Designing a minibinder against a bacterial guanylate cyclase domain-containing protein

The binder covers a mostly helical patch on its target, a bacterial guanylate cyclase domain-containing protein. Methionine, alanine, isoleucine and leucine side chains form a nonpolar surface there, alongside several glutamines and glycine-containing loops. The binder, a 75-residue minibinder, meets this patch with its third and fourth helices and the loop between them.

Target sequence: MLATILFTDIVGSTQMAQQCGDQAWKILLDQHDKVCSEATERYRGRLVNHTGDGVMATFDGPGRGIACAKEIVEKASGLGLDIRCGLHTGECELRGDDAAGVAVHLASRVSTMAGPGDVLVSRTVRDLVSGSGVVFEDRGEHVLKGFSEKWRLYAAT

Starting binder sequence: MKKRSVEELYNLFLKYIGGDPDVYISKEEFEKIMSPDNSEDIYLKFLEILQESGRINRKMVVTFFAFIRKLQEEQ

Modelled complex:
Amino acid sequence: MLATILFTDIVGSTQMAQQCGDQAWKILLDQHDKVCSEATERYRGRLVNHTGDGVMATFDGPGRGIACAKEIVEKASGLGLDIRCGLHTGECELRGDDAAGVAVHLASRVSTMAGPGDVLVSRTVRDLVSGSGVVFEDRGEHVLKGFSEKWRLYAAT
Amino acid sequence: MKKRSVEELYNLFLKYIGGDPDVYISKEEFEKIMSPDNSEDIYLKFLEILQESGRINRKMVVTFFAFIRKLQEEQ
Repeated sequence: MLATILFTDIVGSTQMAQQCGDQAWKILLDQHDKVCSEATERYRGRLVNHTGDGVMATFDGPGRGIACAKEIVEKASGLGLDIRCGLHTGECELRGDDAAGVAVHLASRVSTMAGPGDVLVSRTVRDLVSGSGVVFEDRGEHVLKGFSEKWRLYAAT
Repeated sequence: MKKRSVEELYNLFLKYIGGDPDVYISKEEFEKIMSPDNSEDIYLKFLEILQESGRINRKMVVTFFAFIRKLQEEQ
């Protein structure tokens, strides 16, 4: 199926967990997970799984994926959490609480290139929402782990 | 455990933050969070009270949570 894939991560989570302690960190993660699940539902996405300090979700279109990512970043900042996000649109296979395909790996790699508060997208995603009013900042070309070709990435602003 | 009033705990918190305005919590806010009548988890109450103000940042969360952990470890 064709889908927009979102990965999120909490930046610096290991250090923050050490500073907060296990009990407090668990509470903060529960609130983070609630933010992610509520945002995903609001934008009619599918929450595929929790990746420890983040989530993977899929959307029928890139516009809803970007909007969801922005809400997660904003709401999580209200918990003191810095979120980075990566999105790509492509073919993937959903297997219960998992997803498979090259597009899934690409979306994951895009998220690892994002900075705190970034909603980073592939050129594919940017082109699909062209003319929608979403503004992008060109972040240049990147070599992504597992891919031989360079990929041009954009931050949604 | 050692019984301290909320006012005594607030004075300890002020000393702990050393006048840092980035992590300042008002006495009124602190009292709501630390109320002995509050059956909710202190961490959840902190998030509830301070989210509404829009002032939460990572440093504030880490500092307050570390302060609470330090108090609990002194038992």

All structures and outcomes here are computed predictions, and none has been confirmed by experiment. Every replacement is in the binder, and each mutant is made from, and compared with, the best design so far.

Mutant 1. Q: L44 in helix 3 rests against target I27 and Q31, and V61 in helix 4 against target M16. Would you expect L44→A/V61→A to destabilise the complex? A: Yes, the complex is predicted to be less stable, so the starting design stays. A44 only grazes target I27, and A61 only grazes target M16 and L79. Alanine probably leaves nonpolar surface poorly covered, though the loss cannot be assigned to either position alone.

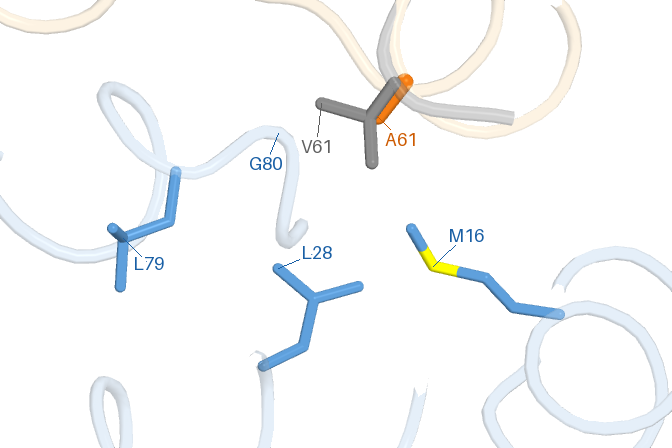
V61→A beside target M16, L28, L79 and G80, with the old side chain in gray, the new one in orange and target residues in blue. Here and below, any dashes link polar atoms that lie close in one sampled model; the discussion ignores those that don't recur across predictions.

Mutant 2. Q: Q51 in helix 3 lies against target G78. Would dropping Q51→G from the panel mean missing a better binder? A: No, drop it; predicted binding declines sharply. The mutant cannot be placed reliably on the target. Glycine removes the side chain and makes the backbone more flexible, which may cost the contact and loosen the helix.

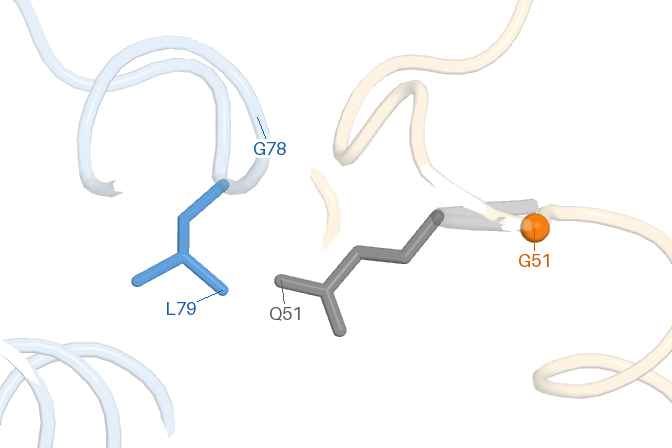
Q51→G, laid onto the earlier design's pose, with target G78 and L79.

Mutant 3. Q: R69 in helix 4 hydrogen-bonds to the backbone of target Q18 and touches target G21. Does R69→D leave binding better or worse than in the best design so far? A: Worse, by prediction, so R69 stays. D69 loses the hydrogen bond and merely brushes target C20 and G21. Aspartate is short and cannot donate a hydrogen bond to a backbone carbonyl, which likely explains the decline.

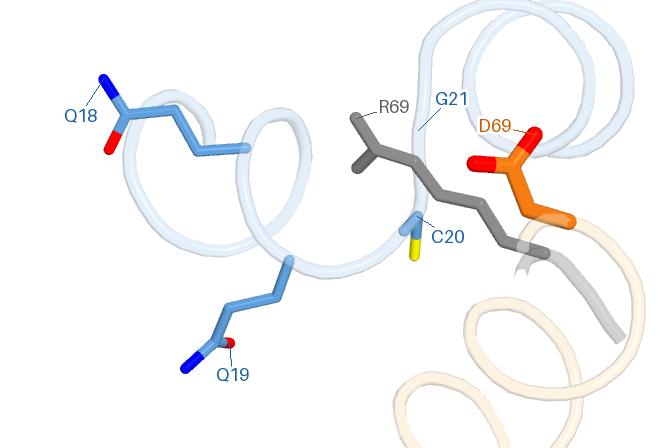
R69→D with target Q18, Q19, C20 and G21.

Mutant 4. Q: L44 contacts target I27 and Q31. Would you expect L44→M to destabilise the complex? A: No, modelled stability stays about the same, and L44 is retained. M44 meets the same two residues, while binder V61 gains contact with target L28. Methionine is nonpolar and close to leucine in size, so it seems to do the same job.

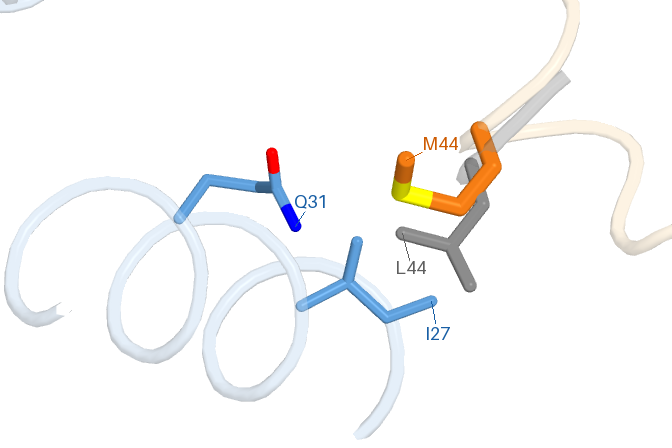
L44→M with target I27 and Q31.

Mutant 5. Q: S39 in helix 3 has no consistent target contact, and A66 in helix 4 just reaches target Q19. Would dropping S39→L/A66→S mean missing a better binder? A: Yes, keep it; it is predicted to bind better, and both replacements carry forward. The S66 hydroxyl hydrogen-bonds to the backbone of target Q19, and L39 brushes target Q23. Binder E40 also settles against target I27, and binder V61 against target L28. The new bond and the broader packing could both help, but neither replacement is tested alone.

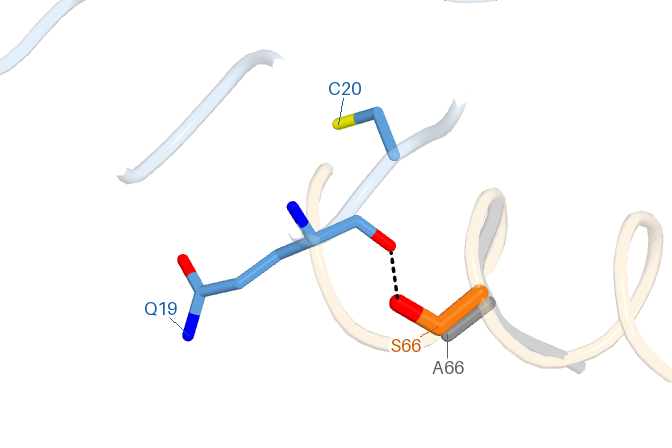
A66→S with target Q19 and C20.

Mutant 6. Q: F65 in helix 4 covers target C20, A24 and L28. Does F65→L leave binding better or worse? A: Worse in the prediction, so F65 stays. L65 keeps target C20 and A24 but misses L28. Binder L44 also loses target I27, and binder V61 loses target L28. In this design, the smaller side chain appears to leave the nonpolar patch less well filled.

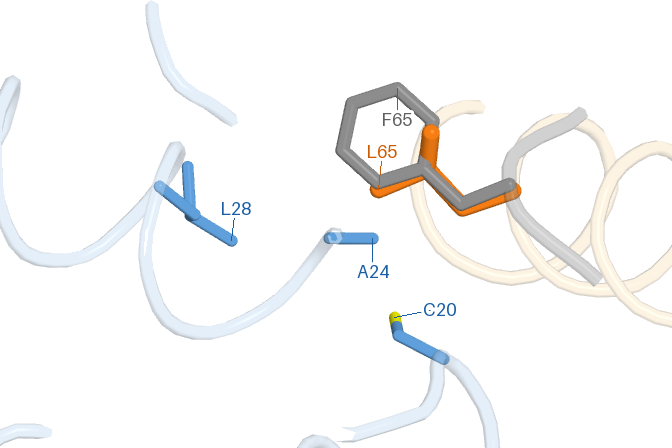
F65→L with target C20, A24 and L28.

Mutant 7. Q: E40 in helix 3 leans on target I27. Would you expect E40→K to destabilise the complex? A: No, computed stability is about equal, and E40 remains. K40 leans on the same isoleucine. Since reversing the charge matters so little, the contact probably uses the hydrocarbon stem that both side chains share.

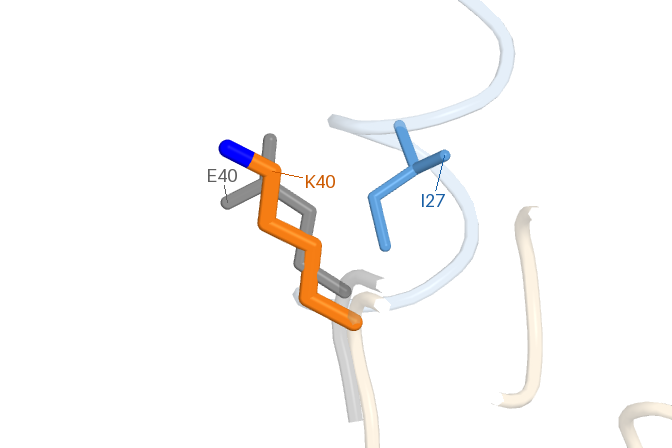
E40→K with target I27.

Mutant 8. Q: V61 sits against target M16 and L28. If I leave V61→W off the panel, do I miss a better binder? A: No, leave it off; binding is predicted to be far worse. No dependable bound arrangement emerges. The likely trouble is size, with tryptophan's double ring crowding a space that suits valine.

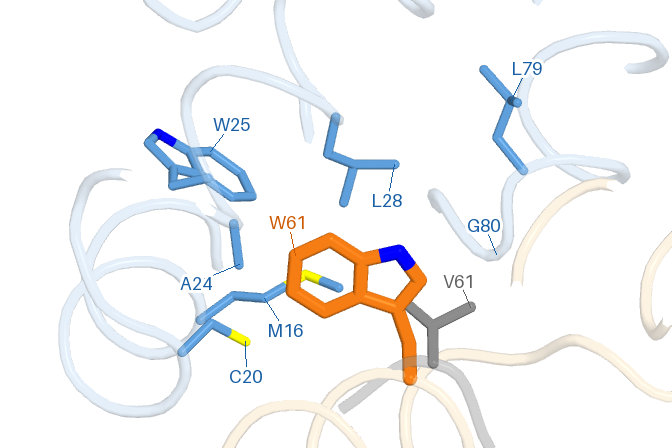
V61→W with target M16, C20, A24, W25, L28, L79 and G80.

Mutant 9. Q: E40 contacts target I27, while N57 in the binder's loop skims target G80. Does E40→M/N57→E leave binding better or worse? A: Much worse, by prediction, and neither replacement is kept. The binder's position on the target becomes uncertain, so there are no contacts to explain the loss. Either replacement, or the combination, could be responsible.

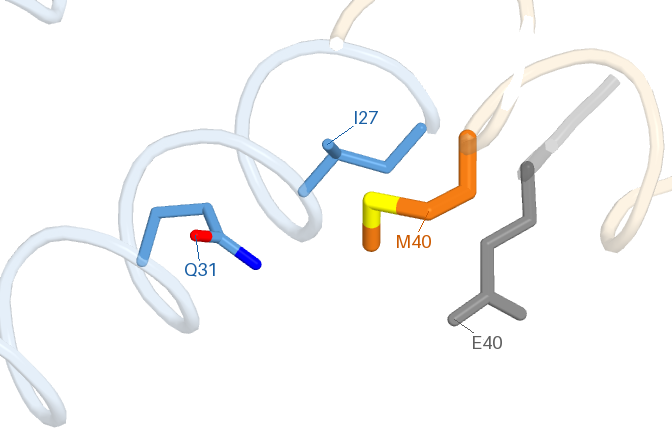
E40→M with target I27 and Q31.

Mutant 10. Q: Y43 in helix 3 lies over target A24 and I27. Would you expect Y43→I to destabilise the complex? A: No, the complex is predicted to be more stable, and I43 carries forward. It covers the same two residues. Binder L39 now presses against target Q23 and I27, although binder L44 loses target I27 and binder V61 loses target L28. A compact aliphatic side chain may let helix 3 seat itself more comfortably than the tyrosine ring allows.

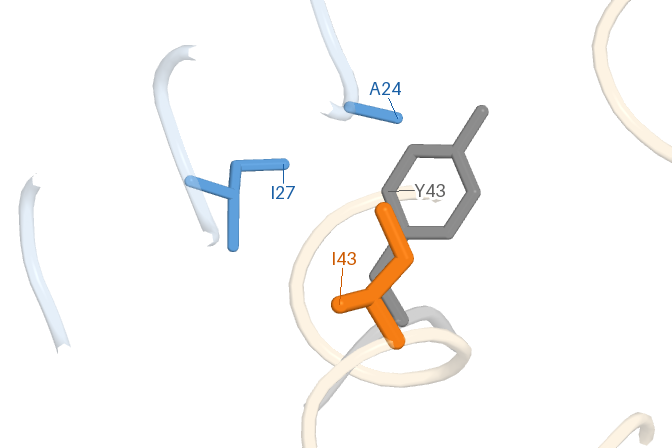
Y43→I with target A24 and I27.

Mutant 11. Q: With I43 in place, F65 still covers target C20, A24 and L28. Would dropping F65→L now mean missing a better binder? A: Yes, keep it; modelled binding improves, making this the best design so far. L65 reaches target C20, A24 and L28, and binder V61 gains target G80. Only Y43→I separates this sequence from mutant 6, so the two positions appear coupled. Perhaps the altered seating of helix 3 lets leucine reach target L28.

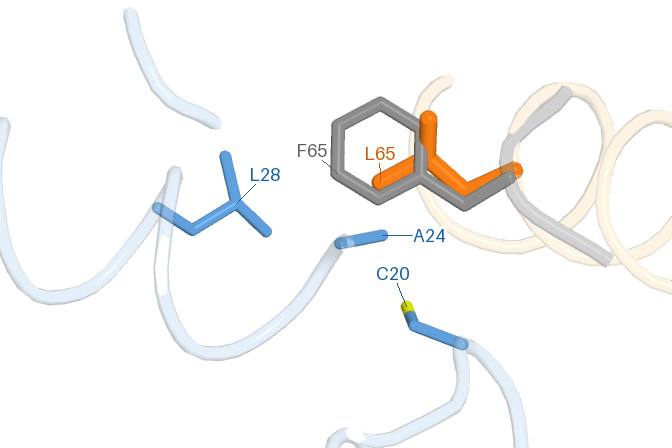
F65→L with target C20, A24 and L28.

Mutant 12. Q: V61 now touches target M16 and G80. Does V61→L leave binding better or worse? A: Predicted binding is worse, so valine stays. L61 keeps target G80 but trades M16 for L28. Leucine is also nonpolar, which suggests that its extra length or different branching fits this spot less well.

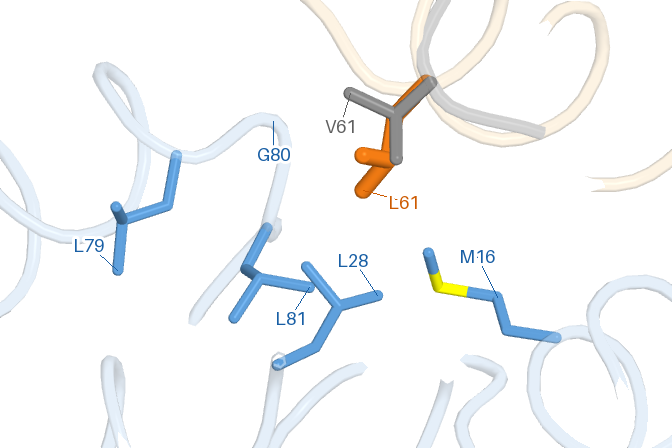
V61→L with target M16, L28, L79, G80 and L81.

Mutant 13. Q: Q72 in helix 4 hydrogen-bonds to target Q23. Would you expect Q72→N to destabilise the complex? A: No, predicted stability holds about level, and Q72 is retained. The shorter N72 makes no lasting target contact. The lost bond apparently contributes little, perhaps because water can satisfy both partners.

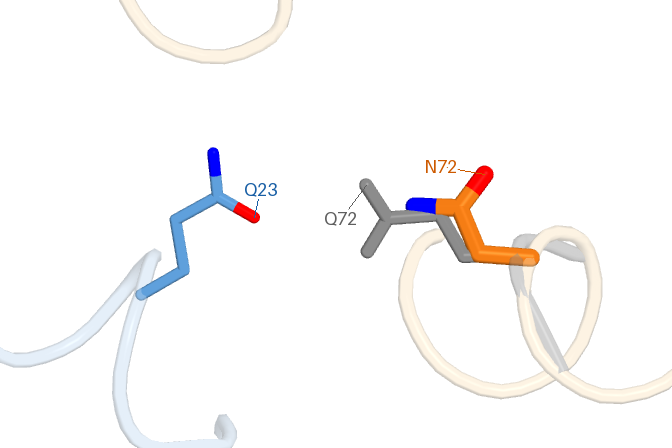
Q72→N with target Q23.

Mutant 14. Q: Q51 rests on target G78 and, in the current design, hydrogen-bonds to its backbone. Would dropping Q51→R mean missing a better binder? A: Yes, it is expected to bind better, and R51 carries forward. Arginine still rests on target G78 but lacks the hydrogen bond, so the contacts do not explain the gain.

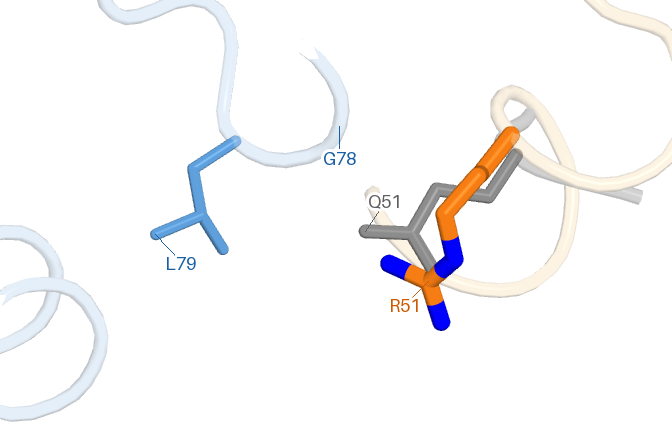
Q51→R with target G78 and L79.

Mutant 15. Q: N57 makes only glancing contact with target G80. Does N57→T leave binding better or worse? A: Neither; computed binding looks about equal, and N57 stays. T57 touches target G80 just as lightly. This loop position seems to accept either small, uncharged polar residue.

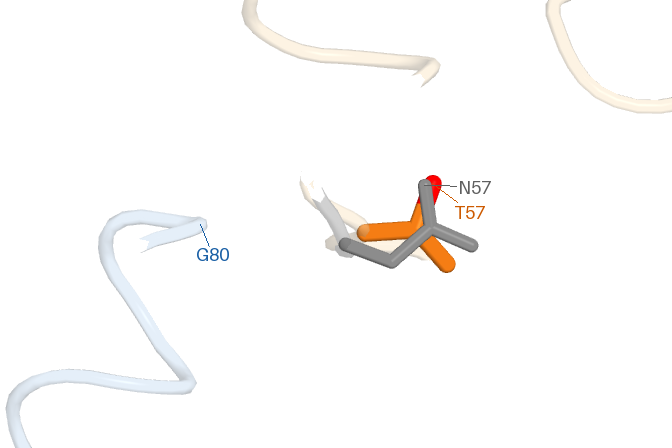
N57→T with target G80.

Mutant 16. Q: In the design carrying I43, R51 and L65, V61 contacts target M16. Would you expect V61→W to destabilise this complex? A: Yes, the predicted destabilisation is large, and V61 stays. W61 lies against target M16 and L28 and hydrogen-bonds to the backbone of target L79. However, binder I56 loses target G78, and binder L65 loses target L28. The bulky ring probably makes its own contacts at the expense of the surrounding fit.

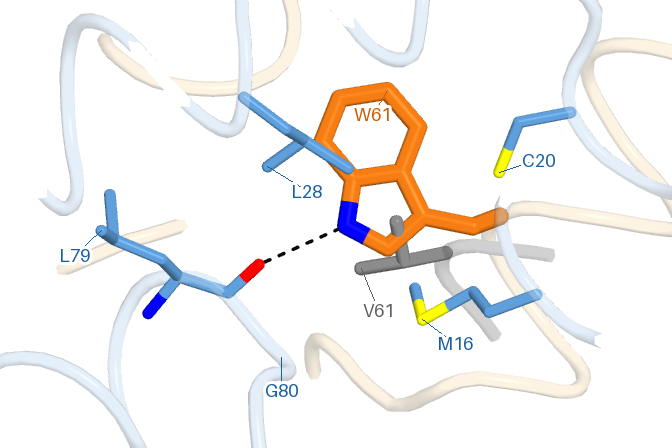
V61→W with target M16, C20, L28, L79 and G80.

Mutant 17. Q: L65 meets target C20, A24 and L28. If I drop L65→M, do I miss a better binder? A: No, it is predicted to bind about the same, so L65 remains. M65 keeps target C20 and A24 but gives up target L28, which binder L47 and V61 now contact. Those neighbours may make up the difference.

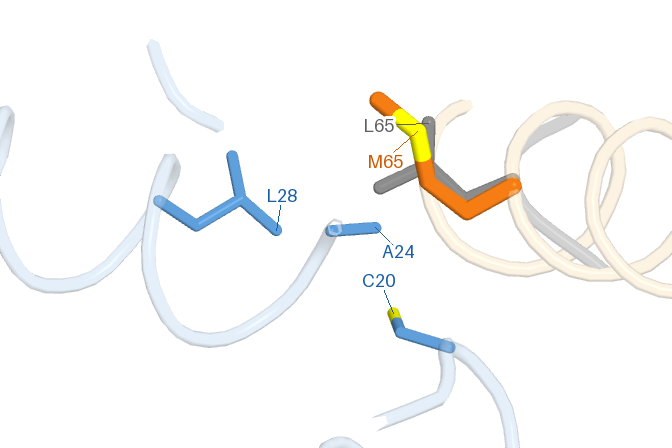
L65→M with target C20, A24 and L28.

Mutant 18. Q: L39 spans target Q23 and I27. Does L39→V leave binding better or worse? A: Worse, as modelled, so L39 is kept. V39 holds target Q23 but loses I27, while binder L47 gains target L28. Valine is probably too short to span both residues, and it is also less favorable in a helix than leucine.

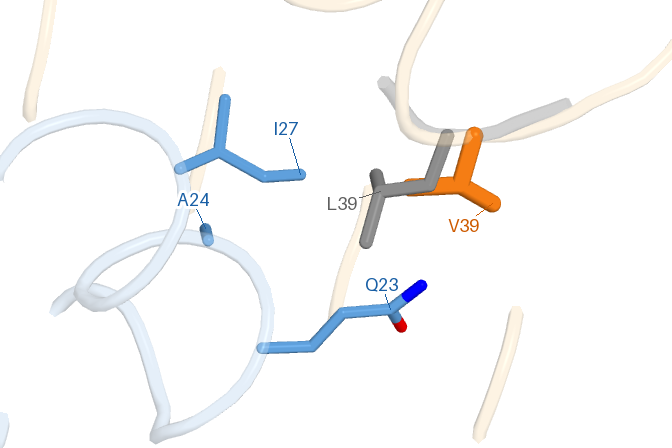
L39→V with target Q23, A24 and I27.

Mutant 19. Q: L65 contacts target C20, A24 and L28, while R69 bonds to the backbone of target Q18 and touches target G21. Would you expect L65→F/R69→E to destabilise the complex? A: Yes, predicted stability falls steeply, and neither replacement is kept. F65 retains leucine's partners, but E69 loses the hydrogen bond and only skims target C20 and G21. Binder S66 loses its bond to target Q19 and binder I56 loses target L79, although binder R58 gains a salt bridge with target D82. Mutants 3 and 11 suggest that both the acidic residue and the returning ring could hurt, but their shares are unknown.

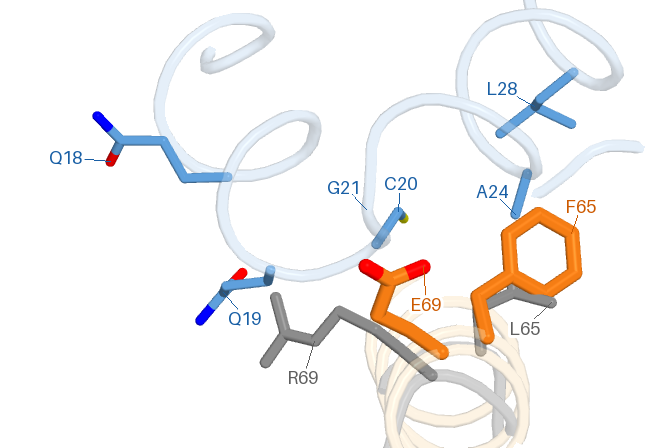
L65→F/R69→E with target Q18, Q19, C20, G21, A24 and L28.

The best design overall is mutant 14, which carries S39→L/Y43→I/Q51→R/F65→L/A66→S. It is predicted to bind far better than the starting design, and its interface is modelled with confidence.

Final binder sequence: MKKRSVEELYNLFLKYIGGDPDVYISKEEFEKIMSPDNLEDIILKFLEILRESGRINRKMVVTFLSFIRKLQEEQ

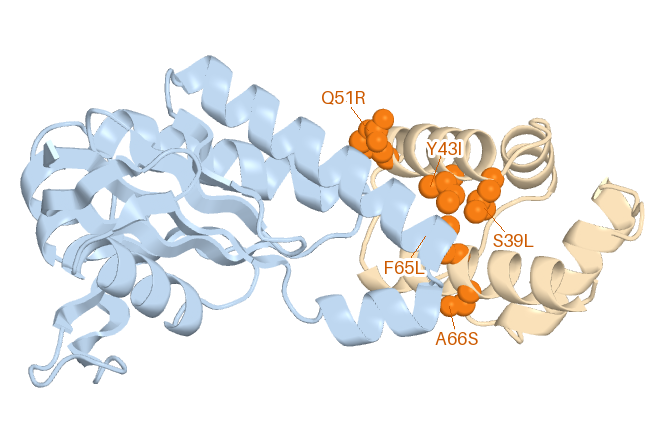
The whole final complex, with the target in pale blue, the binder in pale orange and side chains that differ from the start as orange spheres.

For this target, the predictions favor well-fitted aliphatic side chains over the nonpolar patch. Binder L39 and I43 together cover target Q23, A24 and I27, and binder V61 sits on target M16. Leucine and methionine serve about equally at binder positions 44 and 65. Positions 43 and 65 are best chosen together, since L65 beats phenylalanine alongside I43 but loses to it alongside Y43.

Around that patch, the favored design offers hydrogen-bond donors to the target backbone: S66 to target Q19, R69 to target Q18, and R58 to target V11 and G12. Arginine is also preferred at binder position 51, against target G78. Binder L47 and I56 contact target L79, and binder V62 contacts target M16 and Q19, but like R58 they are never varied, so their preferences are untested. E40→K, N57→T and Q72→N make little predicted difference.

The predictions argue against leucine and especially tryptophan at binder position 61, glycine at 51, valine at 39 and an acidic residue at 69, as well as the pairs L44→A/V61→A and E40→M/N57→E.